Designing a nanobody against PLASTID MOVEMENT IMPAIRED 1

The surface this nanobody covers on Arabidopsis thaliana PLASTID MOVEMENT IMPAIRED 1 (PMI1) consists of beta strands and neighboring loops, with hydrophobic side chains lying among charged ones. All structures and effects on binding described here are computed, and none has been tested by experiment.

Target sequence: LVRIGMQKLSCLLSVEVVAAQNLPASMNGLRLGVCVRKKETKDGAVQTMPCRVSQGSADFEETLFIKCHVYYSPANGKGSPAKFEARPFLFYLFAVDAKELEFGRHVVDLSELIQESVEKMNYEGARVRQWDMNWGLSGKAKGGELALKLGFQI

Starting nanobody: EVQLVESGGGLVQPGGSLRLSCAASGFTFSSEYWIGWVRRAPGKGEELVARISGSGDSTSYADSVKGRFTISADISKNTAYLQMNSLRVEDTAVYYCARDSGEYWSFDYWGQGTLVTVSS

Predicted structure:
């Protein structure tokens, strides 16, 4: 695969997995994990250690770090801003011992986080490098939420 | 025969540093296997401290050690390392090196452990 005219940006994606919370009582005792992977390739999946649900919560308190690349076209002097190629990551909660259960899937495109960071620096002079996520869960976990903090380093 | 041998434990004051080593034999670090450090403090269960993919491209840390501990691997020496900085009394534990099998959170081989004591 050749990306003519694009530059390669090496990134370290950080995913702090805080907790799954407000889970229905029927989920107490299940062992849960959170998986993060590149959406396009499915290889290189990274997941947390399993955490058992107690009193409606699984407290992961684990941070995953994933090396990746994002290709971009540099800004030019004619007003075209830098443009980053999509780099989507898939996130999902899963039950170790009940693989048939699905709790929803979430996609975050790292290129959009980078672009937001660049725009905040250019427009407001602010550097934004952390995003707090609180995602509603579905299926058996409906009413619950997954709390994450996303970041990147270059 | 798969073997993991830890070294580098000892007594250190709060705020100090130690570097643990895990020399592996009987298999080669690869994308198939993760190497992890698990610790057990007196009266507590096992806690995953850090993991690194055999390729070195991905790592995982417990939030209690994030920013203070760094896991790394030297493939040419078939050895994983845990650099522990800014040590605290609560880091006192026996630290085990373990191989994460192809099921990714299932450790199939363990070392004997190395004791780390953080005390004034």
């Amino acid at each position: 695969l050749v990306r003519i005219g694009m530059q390669k940006l090496s990134c370290l994606l950080s995913v702090e997995v805080v907790a799954a919370q407000n889970l229905p009582a029927s989920m107490n005792g299940l062992r849960l994990g959170v998986c993060v992977r590149k959406k396009e390739t499915k290889d290189g999946a990274v997941q947390t250690m399993p955490c058992r649900v107690s009193q409606g919560s699984a407290d992961f308190e684990e941070t995953l770090f994933i090396k990746c690349h994002v290709y971009y076209s540099p800004a030019n002097g004619k007003g075209s801003p830098a443009k980053f190629e999509a780099r989507p990551f898939l996130f999902y909660l899963f039950a170790v011992d009940a693989k048939e259960l699905e709790f929803g899937r979430h996609v975050v495109d790292l290129s959009e986080l980078i672009q937001e960071s660049v725009e905040k620096m250019n427009y407001e002079g602010a550097r934004v490098r952390q995003w707090d996520m609180n995602w509603g869960l579905s299926g058996k976990a409906k009413g619950g939420e997954l709390a994450l903090k996303l970041g990147f380093q270059i | 025969e798969v073997q993991l041998v830890e070294s580098g434990g000892g007594l250190v004051q709060p705020g100090g540093s130690l570097r643990l080593s895990c020399a592996a034999s009987g298999f080669t670090f690869s994308s198939e296997y993760w190497i992890g450090w698990v610790r057990r403090a007196p009266g507590k269960g096992e806690e995953l401290v850090a993991r690194i993919s055999g390729s070195g491209d991905s790592t995982s840390y417990a939030d209690s050690v994030k920013g203070r501990f760094t896991i790394s691997a030297d493939i040419s020496k078939n050895t994983a390392y845990l650099q522990m900085n800014s040590l605290r009394v609560e880091d006192t534990a026996v630290y085990y090196c373990a191989r994460d099998s192809g099921e990714y959170w299932s450790f199939d081989y363990w070392g004997q452990g190395t004791l780390v004591t953080v005390s004034s």

Residues are numbered sequentially along each chain, not by an antibody scheme. At the start, binder Asp57, Thr59, Tyr61 and Asp63, running from the CDR2 loop into the framework, form backbone hydrogen bonds with target Lys67, Phe65, Thr63 and Glu61. Each round mutates the best design so far, called the reference, and is judged against it.

1. Mutating tryptophan 34 to leucine in CDR1, with arginine 51 to threonine and serine 58 to tyrosine in CDR2, is expected to reduce affinity greatly. In the reference, binder Trp34 rests on target Val46, while binder Arg51 forms a salt bridge with target Glu62 and a hydrogen bond to the target's Gln47 backbone. Binder Ser58 makes only glancing contact. The variant cannot be placed reliably on the target, plausibly because two contacting side chains are shortened, though no mutation is tested alone. The starting design remains the reference.

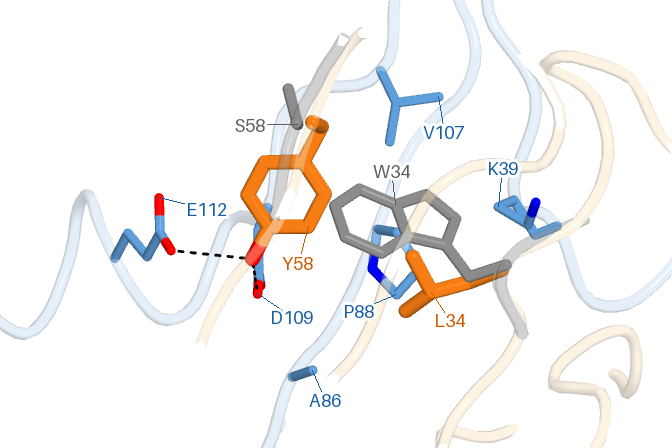
Serine 58 to tyrosine and tryptophan 34 to leucine, with the old binder overlaid on the new pose, old side chains in gray, new ones in orange, and target residues including Lys39, Pro88 and Asp109 in blue. In every panel, a dashed line is a polar contact in that particular model; the discussion ignores those that don't recur across predictions.

2. Four CDR3 mutations, glutamate 103 to tyrosine, tyrosine 104 to glutamate, tryptophan 105 to tyrosine and serine 106 to glycine, are together expected to enhance affinity. The binder loses the packing of its Tyr104 and Trp105 against target Gln47, and of the latter against target Pro50. Of the new residues, only Tyr105 even grazes the target, at Val96. Elsewhere, binder Arg51 and Phe107 settle against target Met49, so the benefit may be indirect. All four mutations are kept.

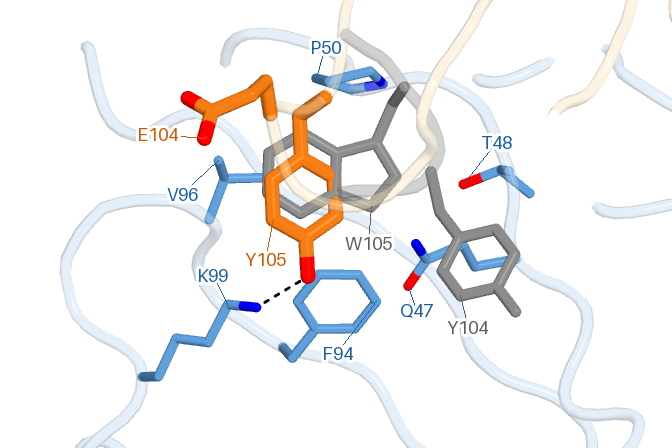
Tryptophan 105 to tyrosine and tyrosine 104 to glutamate, with target Gln47, Pro50 and Val96.

3. Changing serine 101 to threonine, tyrosine 105 to leucine and glycine 106 to aspartate is expected to reduce affinity sharply. Among these CDR3 positions, the reference offers only the light touch of binder Tyr105 on target Val96. The variant has no dependable binding pose, and so small a contact does not explain the loss. The mutations are discarded.

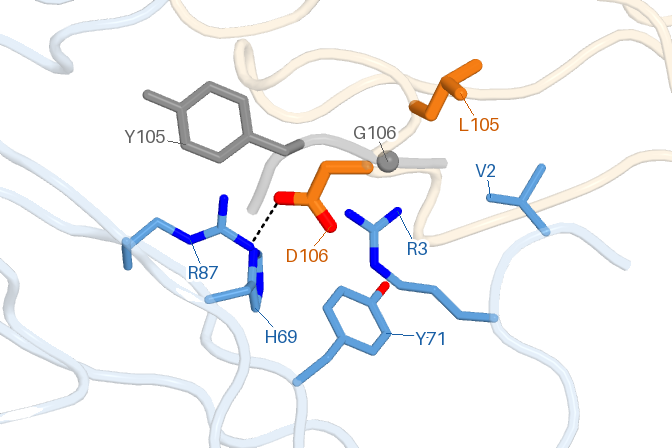
Glycine 106 to aspartate and tyrosine 105 to leucine, with the old binder overlaid on the new pose beside target Arg3, His69 and Tyr71.

4. Serine 58 to tyrosine, threonine 59 to isoleucine, aspartate 63 to asparagine, glycine 102 to proline and glycine 106 to serine are jointly expected to enhance affinity. The binder's framework Asp63 lies close to the like charge of target Glu16. Asparagine keeps its shape and backbone pairing, removes the charge and adds hydrogen bonds to target Glu16 and Glu61. Binder Tyr58 reaches farther than serine, covering target Gly44, Val46 and Ile66 and bonding to the target's Asp43 backbone. Binder Ile59 keeps the existing backbone bond, positions 102 and 106 make no lasting contact, and binder Tyr105 now meets target Pro50. Charge relief and fuller packing both probably help, and all five mutations carry forward.

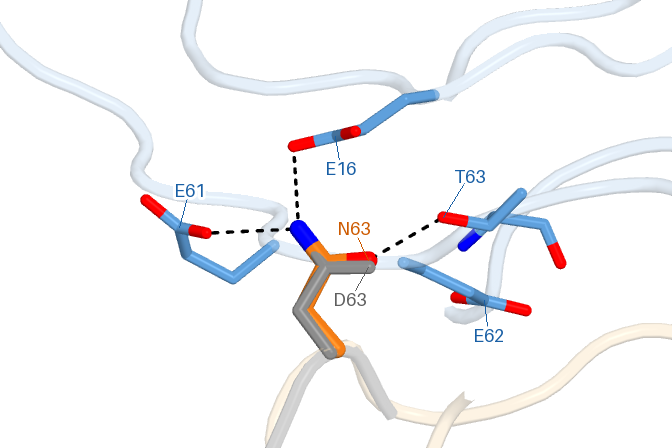
Aspartate 63 to asparagine, with target Glu16, Glu61, Glu62 and Thr63.

5. With isoleucine 59 to threonine, lysine 66 to alanine and tyrosine 103 to serine, a slight enhancement of affinity is expected. Binder position 59 pairs with target Phe65 through the backbone with either side chain, and position 103 still has no stable contact. Alanine at framework position 66 gives up a salt bridge to target Glu16, a hydrogen bond to target Thr63 and packing against target Phe65. These contacts do not account for the small gain. The variant becomes the reference.

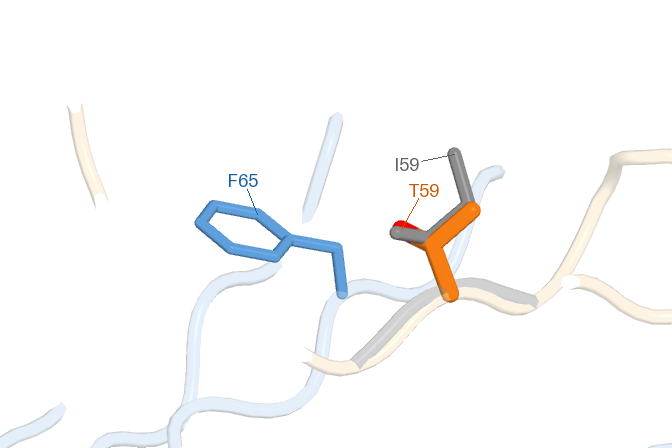
Isoleucine 59 to threonine, with target Phe65.

6. In CDR2, aspartate 57 to arginine and tyrosine 58 to leucine are expected to reduce affinity substantially. Binder Arg57 retains the backbone pairing with target Lys67 but brings a positive charge near target Lys38. Binder Leu58 keeps much of the ring's packing but misses target Ala45, and binder Asn63 loses hold of target Glu16. Repulsion and a poorer fit may both contribute. Neither mutation is kept.

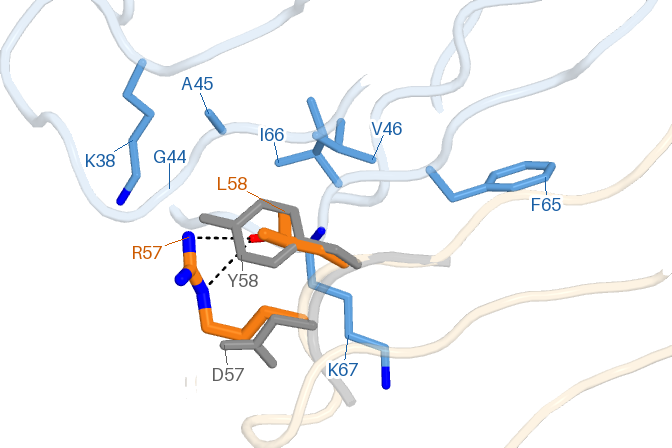
Tyrosine 58 to leucine and aspartate 57 to arginine, with target Lys38, Ala45, Val46 and Lys67.

7. Combining alanine 66 to lysine, serine 103 to tyrosine and tyrosine 105 to tryptophan is expected to reduce affinity greatly. Binder Lys66 recovers its salt bridge to target Glu16, while binder Asn63 loses a bond to the target's Thr63 backbone. In the reference, binder Tyr105 now lies against target Gln47, Pro50, Phe94, Val96 and Lys99, and hydrogen-bonds to that lysine. Tryptophan, larger and lacking the hydroxyl, loses the lysine contact entirely. Because the other two mutations reverse parts of an only slightly favorable round, tryptophan is a likely but unproven cause. The reference stands.

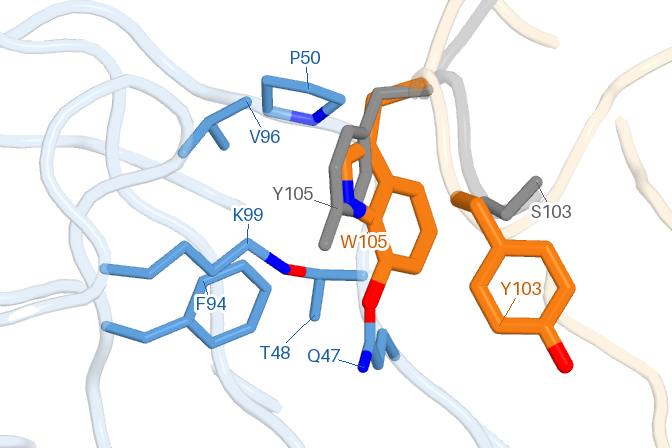
Tyrosine 105 to tryptophan and serine 103 to tyrosine, with target Pro50, Phe94, Val96 and Lys99.

8. Serine 31 to arginine, in CDR1, is expected to leave affinity essentially unchanged. Where serine has no stable partner, arginine forms a salt bridge with target Asp43, while binder Tyr58 slips off target Ala45. A surface salt bridge often barely repays the cost of removing water from its charges, which may be the case here. The mutation is not retained.

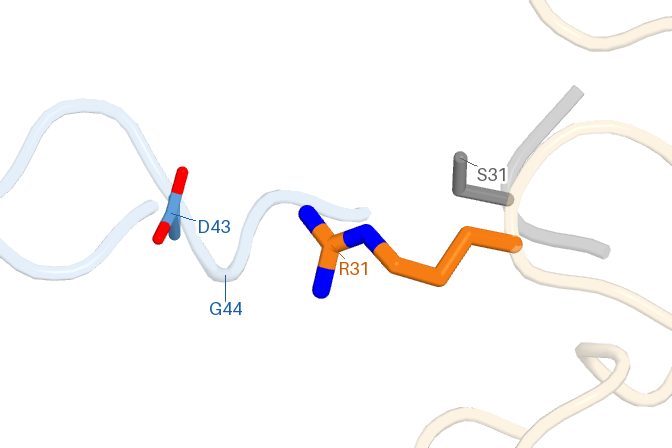
Serine 31 to arginine, with target Asp43 and Gly44.

9. Glutamate 32 to arginine in CDR1, with serine 103 to glutamate and glutamate 104 to tyrosine in CDR3, is expected to reduce affinity. None of these positions touches the target consistently before or after, so direct contacts offer no explanation. The reference is unchanged.

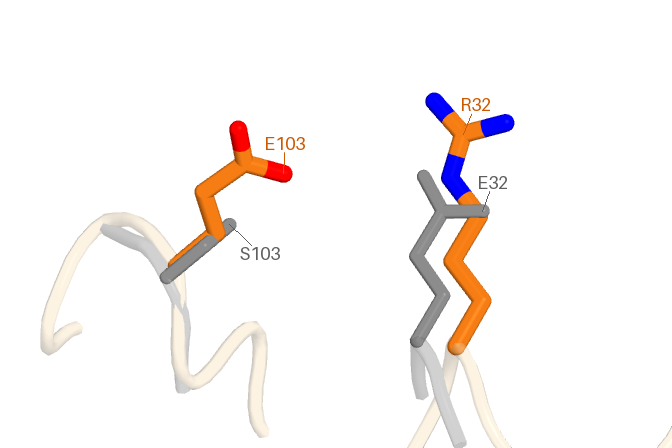
Glutamate 32 to arginine and serine 103 to glutamate, with no target residue near enough to draw.

10. Phenylalanine 29 to isoleucine, glycine 54 to proline and aspartate 100 to tyrosine, one in each CDR, are expected to enhance affinity. Only binder Tyr100 gains a contact, joining binder Leu48, Arg51 and Phe107 around target Met49. An aromatic ring suits methionine's nonpolar, polarizable side chain better than a carboxylate does, which suggests a source of the gain without isolating it. All three mutations enter the reference.

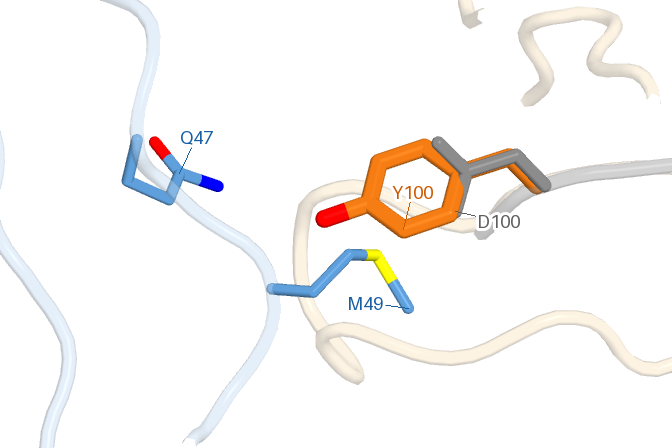
Aspartate 100 to tyrosine, with target Gln47 and Met49.

11. From arginine 51 to tyrosine, tyrosine 58 to histidine and proline 102 to tyrosine, a large reduction in affinity is expected. Binder Tyr51 still reaches target Gln47 and Met49, but offers target Glu62 a hydrogen bond in place of a salt bridge. The smaller binder His58 retains only target Val46, and binder position 102 trades a bond with target Gln47 for one to the target's Ala45 backbone. Binder Trp34, Leu48 and Ser60 also lose packing. These losses apparently outweigh a new salt bridge from binder Asp57 to target Lys67, and the variant is dropped.

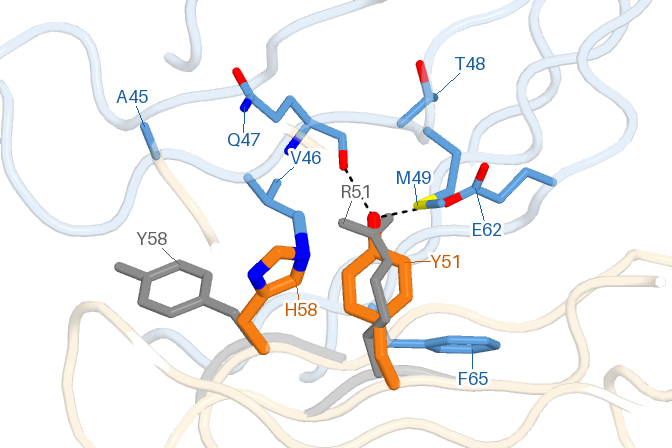
Tyrosine 58 to histidine and arginine 51 to tyrosine, with target Val46, Gln47, Met49 and Glu62.

12. Glutamate 32 to asparagine and proline 54 to glycine are expected to have little effect on affinity. Neither position engages the target in either form, and the result suggests that proline is dispensable to the gain in round 10. The reference stays.

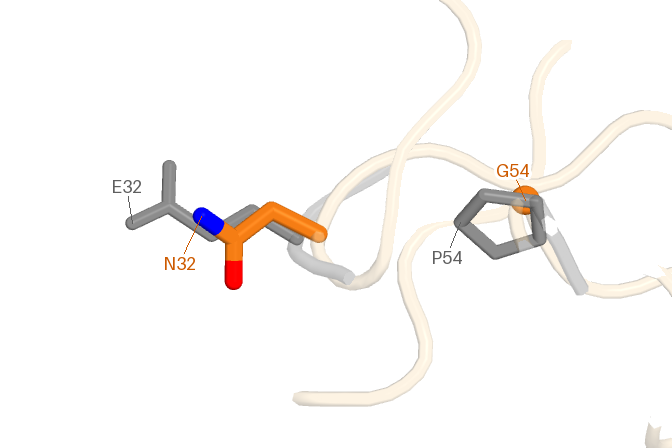
Glutamate 32 to asparagine and proline 54 to glycine, with no target residue in drawing range.

13. Glutamate 32 to arginine alone leaves expected affinity about the same. Neither charge finds a lasting partner on the target. By inference, the loss in round 9 owes more to binder positions 103 and 104, although the reference has changed since then. The mutation is not adopted.

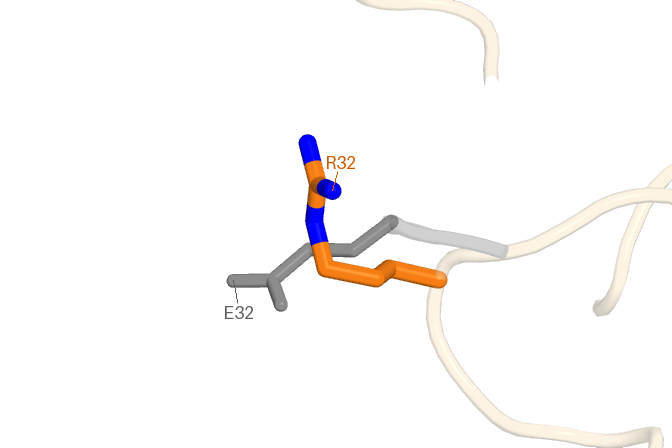
Glutamate 32 to arginine, with no target residue close enough to show.

14. Glutamate 32 to arginine, proline 54 to glycine and proline 102 to glutamine are expected to make no appreciable difference to affinity. The first two positions remain out of steady contact. Binder Pro102 bonds to target Gln47 through its backbone, and glutamine also hydrogen-bonds to that residue, perhaps an even exchange. The reference is retained.

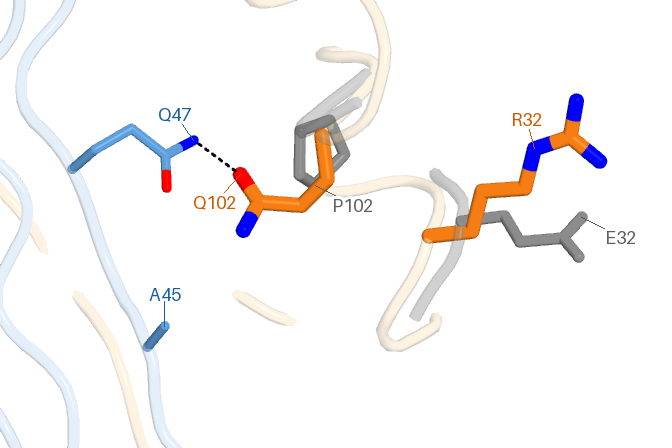
Proline 102 to glutamine and glutamate 32 to arginine, with target Ala45 and Gln47.

15. With isoleucine 29 to valine, glutamate 32 to asparagine and proline 54 to glycine, affinity is expected to stay roughly level. These CDR1 and CDR2 positions have no persistent target contact in either design, consistent with their tolerance. The mutations are not carried forward.

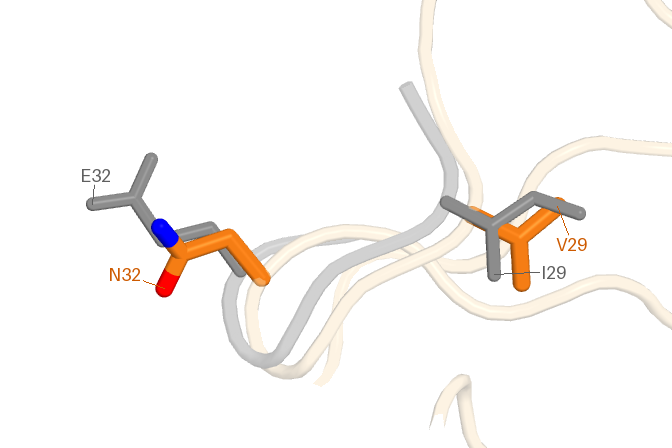
Isoleucine 29 to valine and glutamate 32 to asparagine, with no target residue near enough to appear.

The best design is the reference from round 10, which has a confidently modeled interface and is predicted to bind far better than the starting nanobody.

Final sequence: EVQLVESGGGLVQPGGSLRLSCAASGFTISSEYWIGWVRRAPGKGEELVARISPSGDYTSYANSVAGRFTISADISKNTAYLQMNSLRVEDTAVYYCARYSPSEYSFDYWGQGTLVTVSS

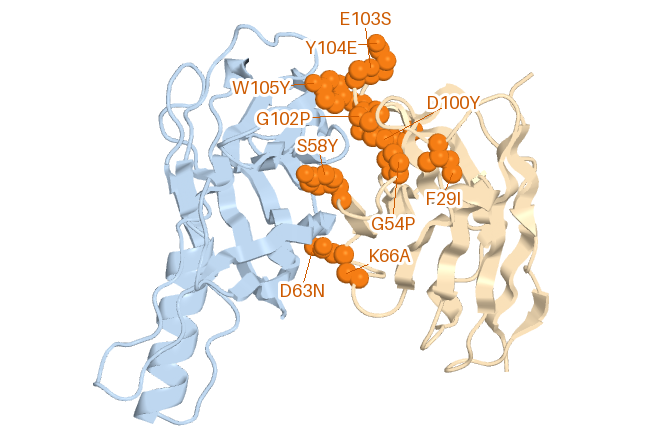
The final complex, with the target in pale blue, the binder in pale orange and side chains that differ from the start as orange spheres.

The predictions favor a binder whose positions 57, 59, 61 and 63 pair backbone to backbone with the target strand from Glu61 to Lys67. Nearby side chains do best when they suit the local charge: neutral asparagine at binder position 63 beside target Glu16, arginine at 51 opposite target Glu62, and aspartate at 57 near target Lys38 and Lys67. Aromatic residues supply much of the packing, with binder Trp34 and Tyr58 over target Val46, binder Tyr100 and Phe107 around target Met49, and binder Tyr105 against target Pro50, Phe94 and Val96.

The predictions disfavor designs that replace binder Trp34 or Arg51, put arginine at 57, shrink Tyr58, exchange Tyr105 for leucine or tryptophan, or pair Glu103 with Tyr104, although each warning rests on mutations made in groups. Binder positions 29, 32 and 54 tolerate the substitutions tried, and designs that add a salt bridge from position 31 or 66 show no gain in predicted affinity.